# Designing a minibinder against the mRNA interferase RelE/StbE

This site on the bacterial mRNA interferase RelE/StbE presents several kinds of chemistry at once. A strand offers backbone groups for hydrogen bonding, while the helices beside it mix nonpolar side chains with charged ones. A small helical binder has to cover the nonpolar surface and also replace the water it strips from the polar groups.

Target sequence: MIYSISIRQSAVKSLEKIPGPDRLRIIKAIDLLKEHPGAGSILKGEFSGLRRIRVGMYRVVYEIQDNLLTILVVRINHRRDIYR

Starting binder: MSEKERLAEELRELGERLLKRYGKPDKKELEALYSAGNFRRNASYAVQAAEKGEKFKADEEDLEFIKKVAKKKKDPEVERFIEIAEKLKELN

Predicted starting complex, target first:
């Protein structure tokens, strides 16, 4: 089975704010999920059922939608976004 | 085969072609790269709805993105995808 990539609009907006070199690394890491959908760590709590990969200072949260053969990227955050 | 079933199958075929066409990384085509799976997602919803005899319920955020792609790419198959999806939304 070959997965496709879909990215929620909020995650696209986050990606557009990221500097070009980091953005390209994130895009490549997301694309690799087509071959390795289970690469991300399983999340708990409010994000139960989702997975996360780390790309440098950024974290990509995604869902594996097996019945749609799709990896849905839901959120892209900078690690420091939780600081004051 | 019903009109709904025929349109859903056409959408599925278009969705796979458009996914292949736009689903590879390319710095110049960031919008397509980010959401080429939207074609497959919505086509899958349409096929599933037709198989179950249910009304097609498109993911409207996905369609909004696809419409932006249509404006930028001038690709008649993207226009056709949108046309079919909108027709399916009207069928019960």
């Amino acid at each position: 089975m070959i997965y496709s990539i879909s990215i929620r609009q909020s995650a696209v907006k986050s990606l557009e704010k990221i500097p070009g070199p980091d953005r390209l690394r994130i895009i490549k890491a997301i694309d690799l999920l087509k071959e390795h959908p289970g690469a991300g760590s399983i999340l708990k709590g409010e994000f139960s059922g989702l997975r996360r990969i780390r790309v440098g200072m950024y974290r990509v949260v995604y869902e594996i939608q097996d019945n749609l053969l799709t990896i849905l990227v839901v959120r892209i955050n900078h690690r420091r976004d939780i600081y004051r | 085969m019903s009109e709904k079933e025929r349109l859903a199958e056409e959408l599925r075929e278009l969705g796979e072609r458009l996914l292949k066409r736009y689903g590879k990384p390319d710095k110049k085509e960031l919008e397509a790269l980010y959401s080429a799976g939207n074609f497959r997602r919505n086509a899958s919803y349409a096929v599933q709805a037709a198989e179950k005899g249910e009304k097609f319920k498109a993911d409207e955020e996905d369609l909004e993105f696809i419409k932006k792609v249509a404006k930028k790419k001038k690709d008649p198959e993207v226009e056709r995808f949108i046309e079919i999806a909108e027709k399916l939304k009207e069928l019960n």

All structures and binding outcomes here are computed predictions, and none comes from an experiment.

In the starting model, binder helix 2 lies along the target strand, with a backbone hydrogen bond between binder G37 and target I5. The loop before helix 2 meets target D31 and K34, while the following loop and helix 3 face target R8 and Q9. Each variant is made from the baseline, meaning the best design so far, and is compared with it.

## Helices 2 and 3 along target I5 to Q9

E61K changes a glutamate in binder helix 3 that rests against target R8 and Q9, forming a salt bridge with R8 and a hydrogen bond to the Q9 backbone. The edit is predicted to diminish binding. The variant has no reliable bound pose, so its contacts are unknown. A likely cause is that lysine brings positive charge up to R8 and cannot accept the hydrogen bond.

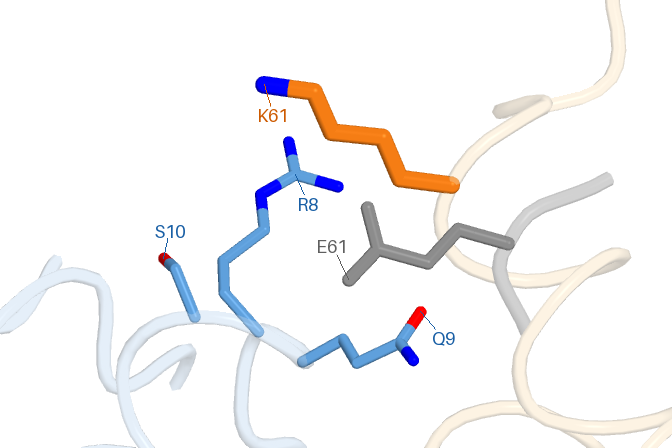
Binder edit E61K beside target R8, Q9 and S10, with the old side chain in gray, the new one in orange and target residues in blue. In every panel, a dashed line is a polar contact in that particular model; the text counts only contacts that most of the models share.

In helix 2, A36L enlarges an alanine that only grazes target I5. This variant comes out behind in the prediction. Its placement on the target is uncertain, but leucine may need more room than exists next to the backbone pairing of binder G37.

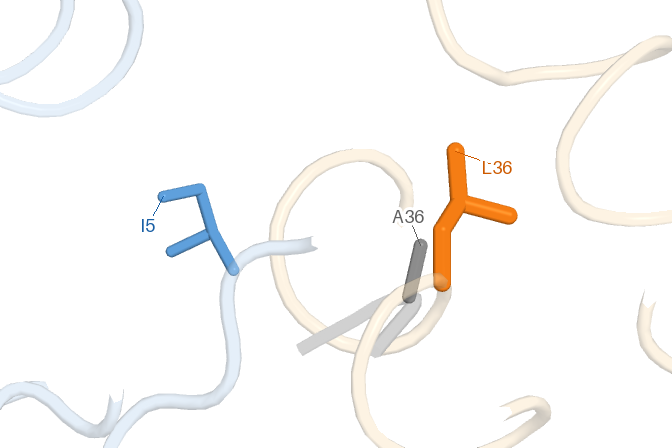
Binder edit A36L beside target I5.

D62E lengthens a helix 3 aspartate that forms a salt bridge with target R8. The variant is predicted to bind more weakly, and no dependable pose emerges. Because the charge is unchanged, the result suggests that the reach and direction of the carboxylate matter.

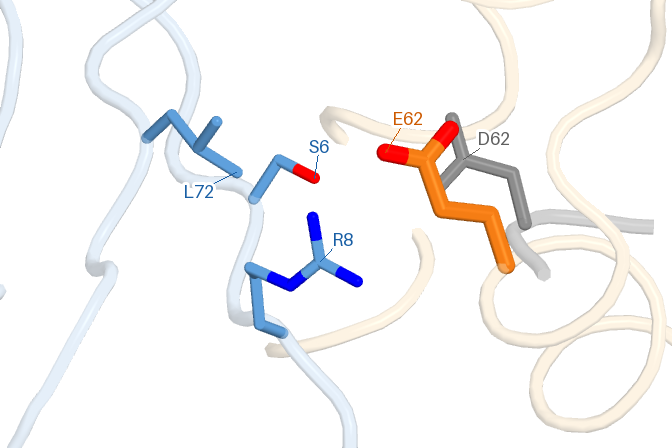
Binder edit D62E with target S6, R8 and L72.

Further along helix 3, F65M replaces a phenylalanine that has no consistent contact with the target. The edit is predicted to boost binding. M65 settles against target Q9, perhaps because a flexible chain can follow a surface that the rigid ring fits poorly. F65M is carried forward into the baseline.

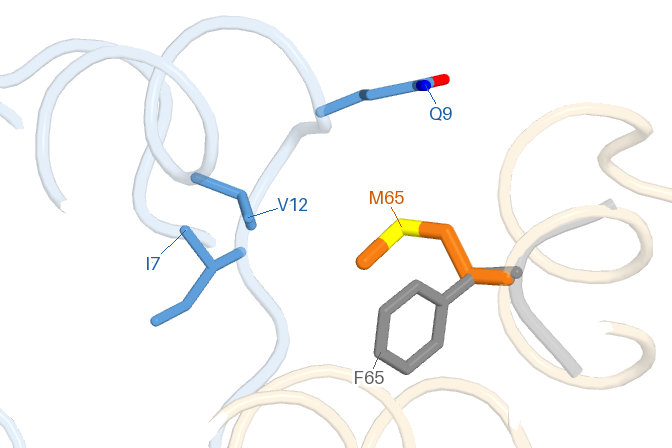
Binder edit F65M with target I7, Q9 and V12.

## Helix 2 and the target sheet

R40F puts an aromatic ring in place of a helix 2 arginine that hydrogen bonds to the backbone of target I2 and L69 and also lies against L69. It is predicted to be very harmful. The variant cannot be placed with confidence, plausibly because phenylalanine has no side-chain donor to offer those backbone groups.

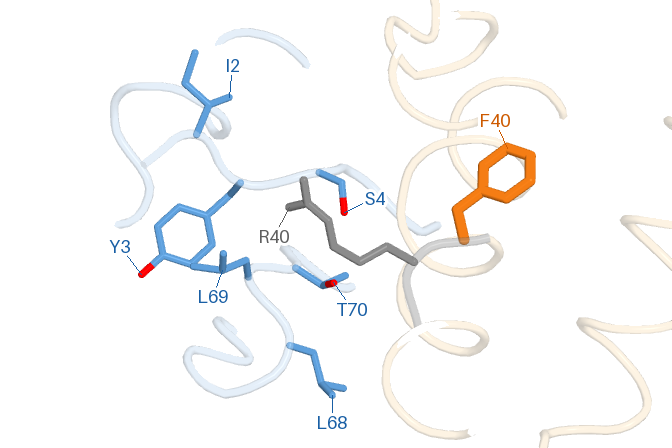
Binder edit R40F, overlaid on the baseline's pose, with target I2, Y3, S4, L68, L69 and T70.

V47I adds a carbon to a helix 2 valine that makes no lasting target contact. Predicted binding is about the same, and the baseline keeps valine. I47 also stays clear of the target, which probably explains the indifference. Elsewhere, binder Y34 loses its packing against target L15 at no evident cost.

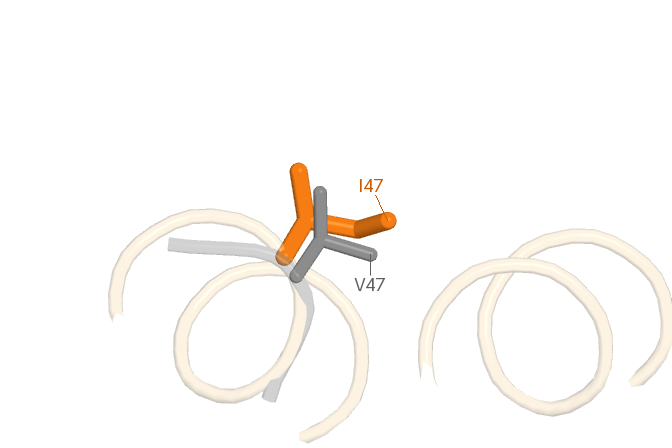
Binder edit V47I, with no target residue near enough to draw.

With R40V, the arginine that reaches the backbone of target I2 and L69 becomes short and branched. The variant comes out far behind in the prediction and lacks a trustworthy pose. Valine probably falls short of the site, and its side chain cannot form hydrogen bonds.

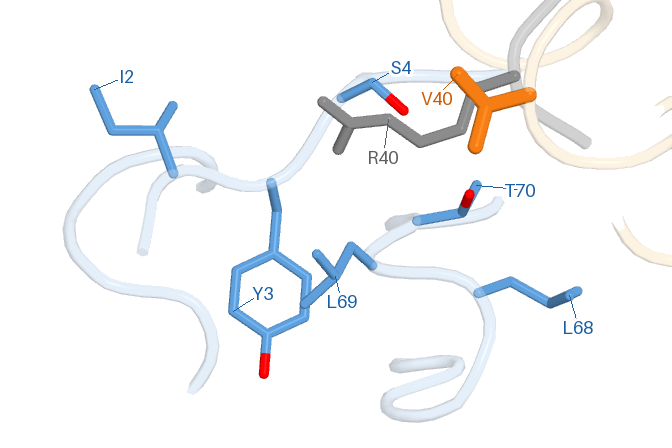
Binder edit R40V with target I2 to S4 and L68 to T70.

R40N offers the same backbone groups a small neutral amide in place of arginine. Binding is predicted to diminish. N40 only brushes target S4 and L68, and the bonds to I2 and L69 are gone. Asparagine can donate hydrogen bonds, but it appears too short to deliver them here.

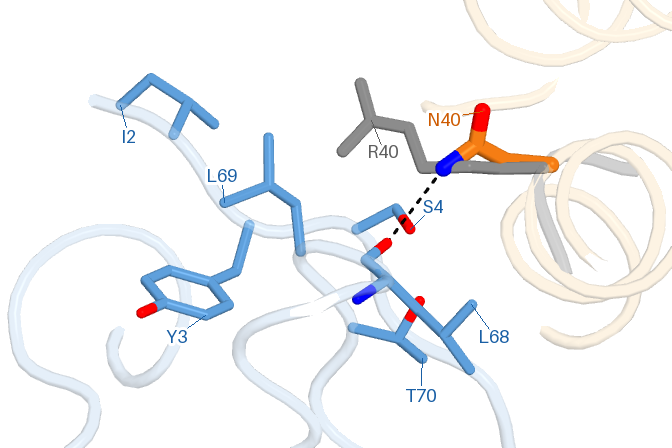
Binder edit R40N with target I2 to S4 and L68 to T70.

## Polar contacts at target R8, S6 and L69

E61K is now made on the baseline containing M65, where E61 still pairs with target R8 and bonds to the Q9 backbone. This variant is predicted to bind much more weakly. Again there is no reliable pose. A loss in both backgrounds supports the inference that reversing the charge beside R8 is unfavorable.

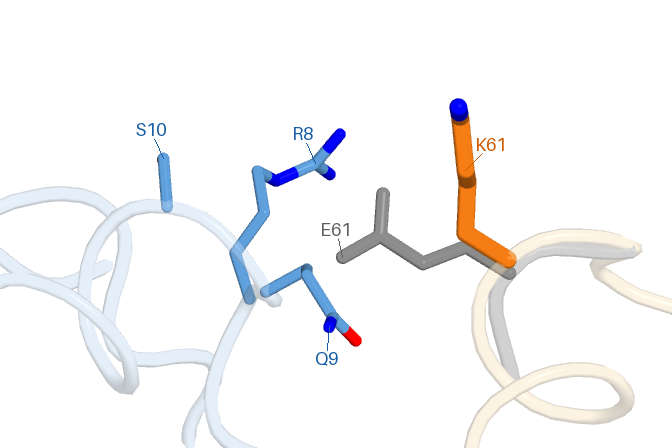
Binder edit E61K with target R8, Q9 and S10.

N38T alters a helix 2 asparagine linked to target S6 by both backbone and side-chain hydrogen bonding. The edit is predicted to be harmful. T38 keeps only a glancing contact with S6, and neighboring binder G37 loses its backbone bond to that serine too. The shorter, branched threonine may disturb how this turn of helix sits on the strand.

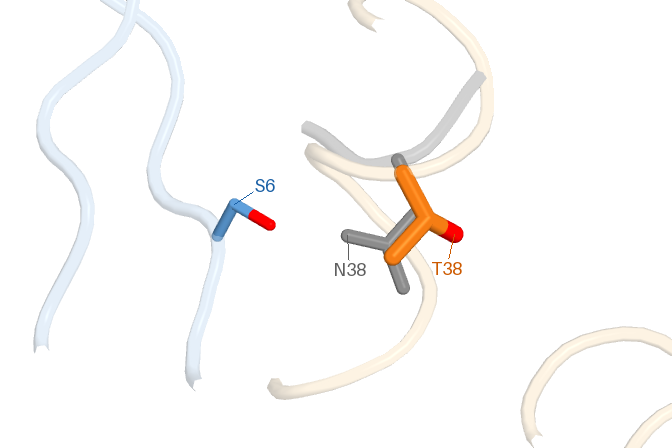
Binder edit N38T beside target S6.

In the loop before helix 3, D59L swaps an aspartate that forms a salt bridge with target R8 for a nonpolar residue. The prediction puts it behind the baseline. L59 has no stable target contact, and the interface shifts. Binder R41 and S44 now lean on target L68, and binder Q48 bonds to the backbone of target N67. Meanwhile, binder G23 loses its backbone bond to target K34, and binder R40 loses its bond and packing with target L69. The salt bridge may therefore help to orient the whole binder.

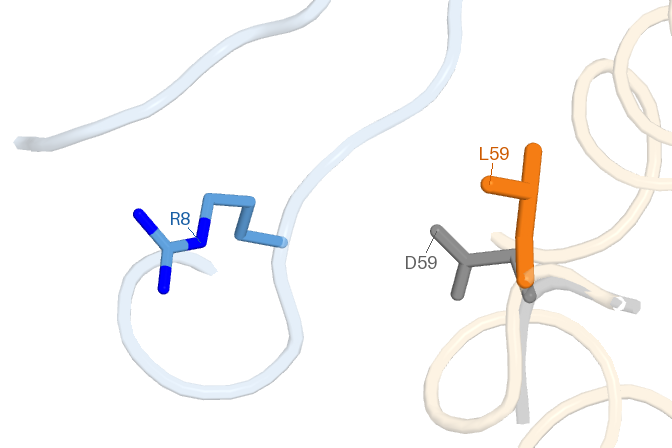
Binder edit D59L beside target R8.

R40M substitutes a long, flexible, uncharged chain for the arginine bonded to the backbone of target I2 and L69. It is predicted to diminish binding sharply, and the bound arrangement is uncertain. Length and nonpolar surface seem insufficient without arginine's polar tip.

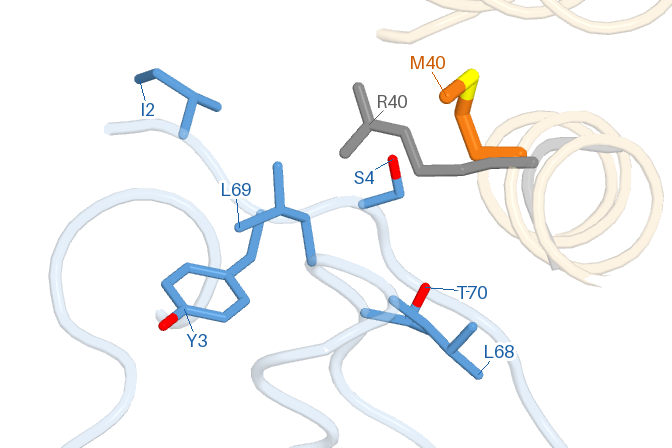
Binder edit R40M with target I2 to S4 and L68 to T70.

E61H places an imidazole ring where glutamate engages target R8 and the Q9 backbone. The variant falls far behind in the prediction, with no pose firm enough to interpret. Histidine is mostly neutral, so losing the carboxylate appears costly even without a full charge reversal.

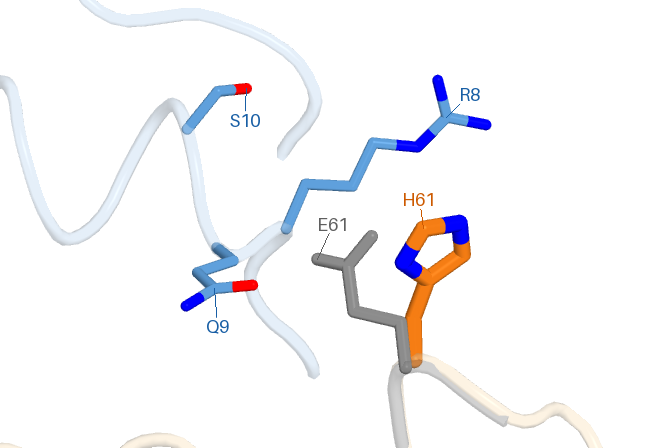
Binder edit E61H with target R8, Q9 and S10.

## Helix 2 and its flanking loops

K27E reverses the charge of a lysine in the loop before helix 2, which makes only faint contact with target L24. The edit is predicted to be helpful. E27 now packs against L24, although binder E31 also comes near the like charge of target E16. Closer packing may contribute, but E27 forms no salt bridge with the target, and the contacts explain the gain only in part. K27E joins F65M in the baseline.

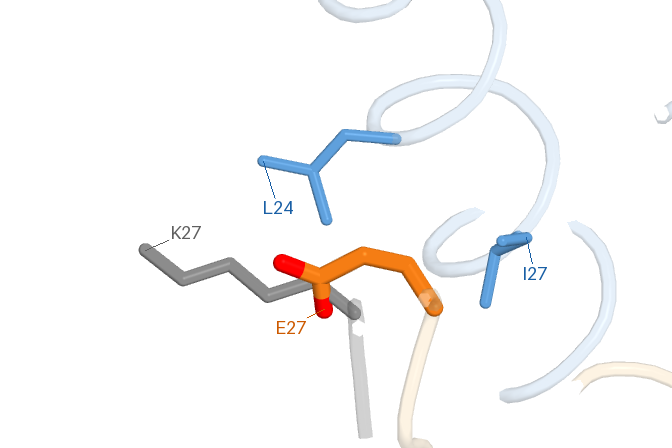
Binder edit K27E with target L24 and I27.

R40K keeps the positive charge of the arginine that bonds to the backbone of target I2 and L69. The variant is predicted to bind far more weakly. K40 merely skims target S4, L68 and L69, without those bonds. Together with the other edits at this position, this points to a need for arginine's flat guanidinium group, which can donate hydrogen bonds in several directions from the end of a long chain.

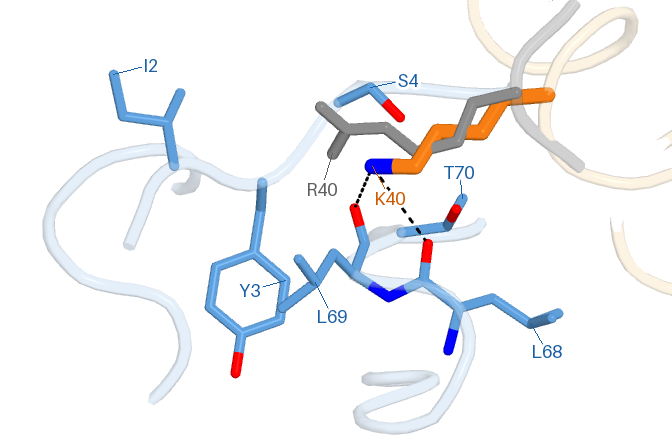
Binder edit R40K with target I2 to S4 and L68 to T70.

D59M exchanges the loop aspartate paired with target R8 for methionine. It is predicted to be strongly harmful. M59 makes just a marginal contact with target L68. Much as with D59L, binder R41 gains packing on L68 and binder Q48 bonds to the target N67 backbone, while binder G23 and R40 lose their holds on target K34 and L69, respectively. The repeated shift suggests that the missing acid matters more than the shape of its replacement.

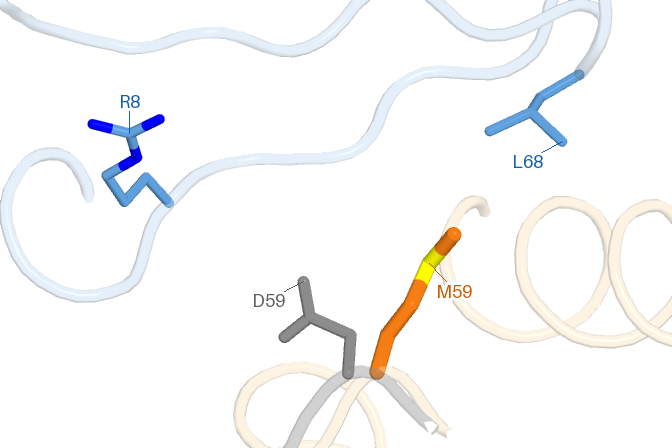
Binder edit D59M with target R8 and L68.

## Helix 2 beside target I5 and I27

A36G removes the methyl group of the alanine that lightly touches target I5. The edit is predicted to be harmless but brings no gain, so alanine stays. G36 makes the same slight contact. Taken with A36L, this suggests that the position tolerates small residues and has little room for bulk.

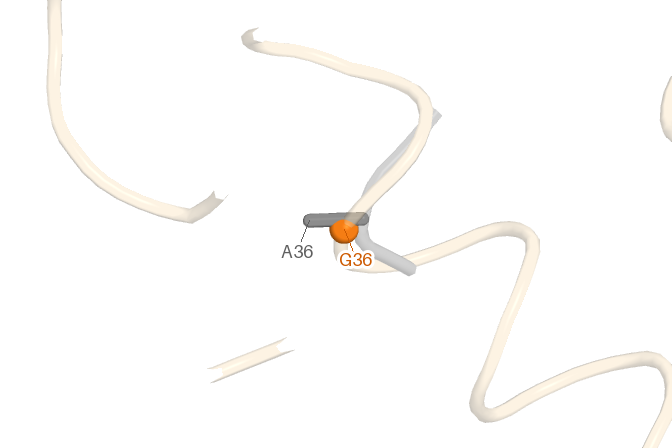
Binder edit A36G, with no target residue within drawing range.

L33Y introduces a phenol ring in place of a helix 2 leucine that, in the current baseline, scarcely reaches target I27. This variant comes out far ahead in the prediction. Y33 nestles against target I5, I27 and D31 and forms a hydrogen bond with D31. Binder P25 also gains packing on I27, and the backbone of binder Y34 pairs with that of target I7. Tyrosine probably suits this spot because its ring covers the isoleucines while its hydroxyl meets the acid at their edge, seating helix 2 more snugly. L33Y is carried forward.

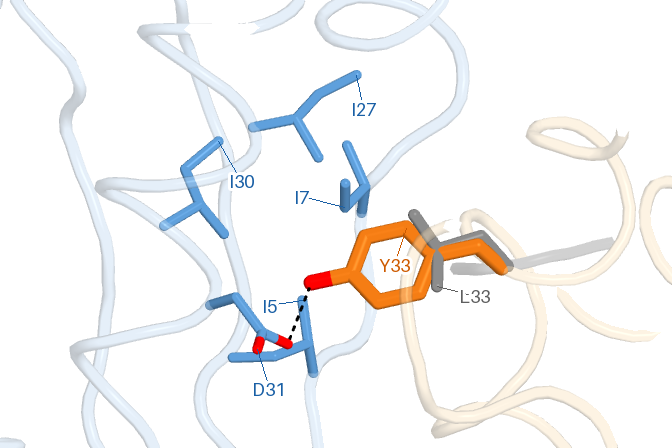
Binder edit L33Y with target I5, I7, I27, I30 and D31.

## The whole interface

The best design overall is K27E+L33Y+F65M. It is predicted to bind much more tightly than the starting binder, and its interface is modelled with confidence.

Final binder: MSEKERLAEELRELGERLLKRYGKPDEKELEAYYSAGNFRRNASYAVQAAEKGEKFKADEEDLEMIKKVAKKKKDPEVERFIEIAEKLKELN

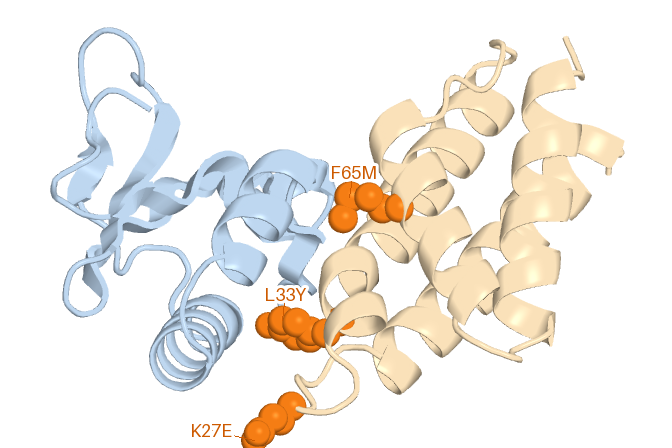
The final complex, with the target in pale blue, the binder in pale orange and the side chains from K27E+L33Y+F65M as orange spheres.

The predictions favor a helix held close to the target strand from I5 to I7 by hydrogen bonds from binder Y34, G37 and N38. Beside that pairing, they favor tyrosine at binder position 33, combining aromatic packing with a bond to target D31. At binder position 40 they favor arginine, which reaches the backbone of target I2 and L69 and outperforms every substitute tried.

Around target R8, the preferred binder residues are the acids D59, E61 and D62. Toward the edges of the site, binder E27 against target L24 and binder M65 against target Q9 are each predicted to help.

The predictions argue against nonpolar residues at binder position 59, lysine or histidine at 61, and a side chain as large as leucine at 36. They also caution against seemingly conservative edits in the polar network. R40K, D62E and N38T each preserve charge or polarity, yet each is predicted to weaken binding, probably because these contacts depend on side-chain length and shape as well.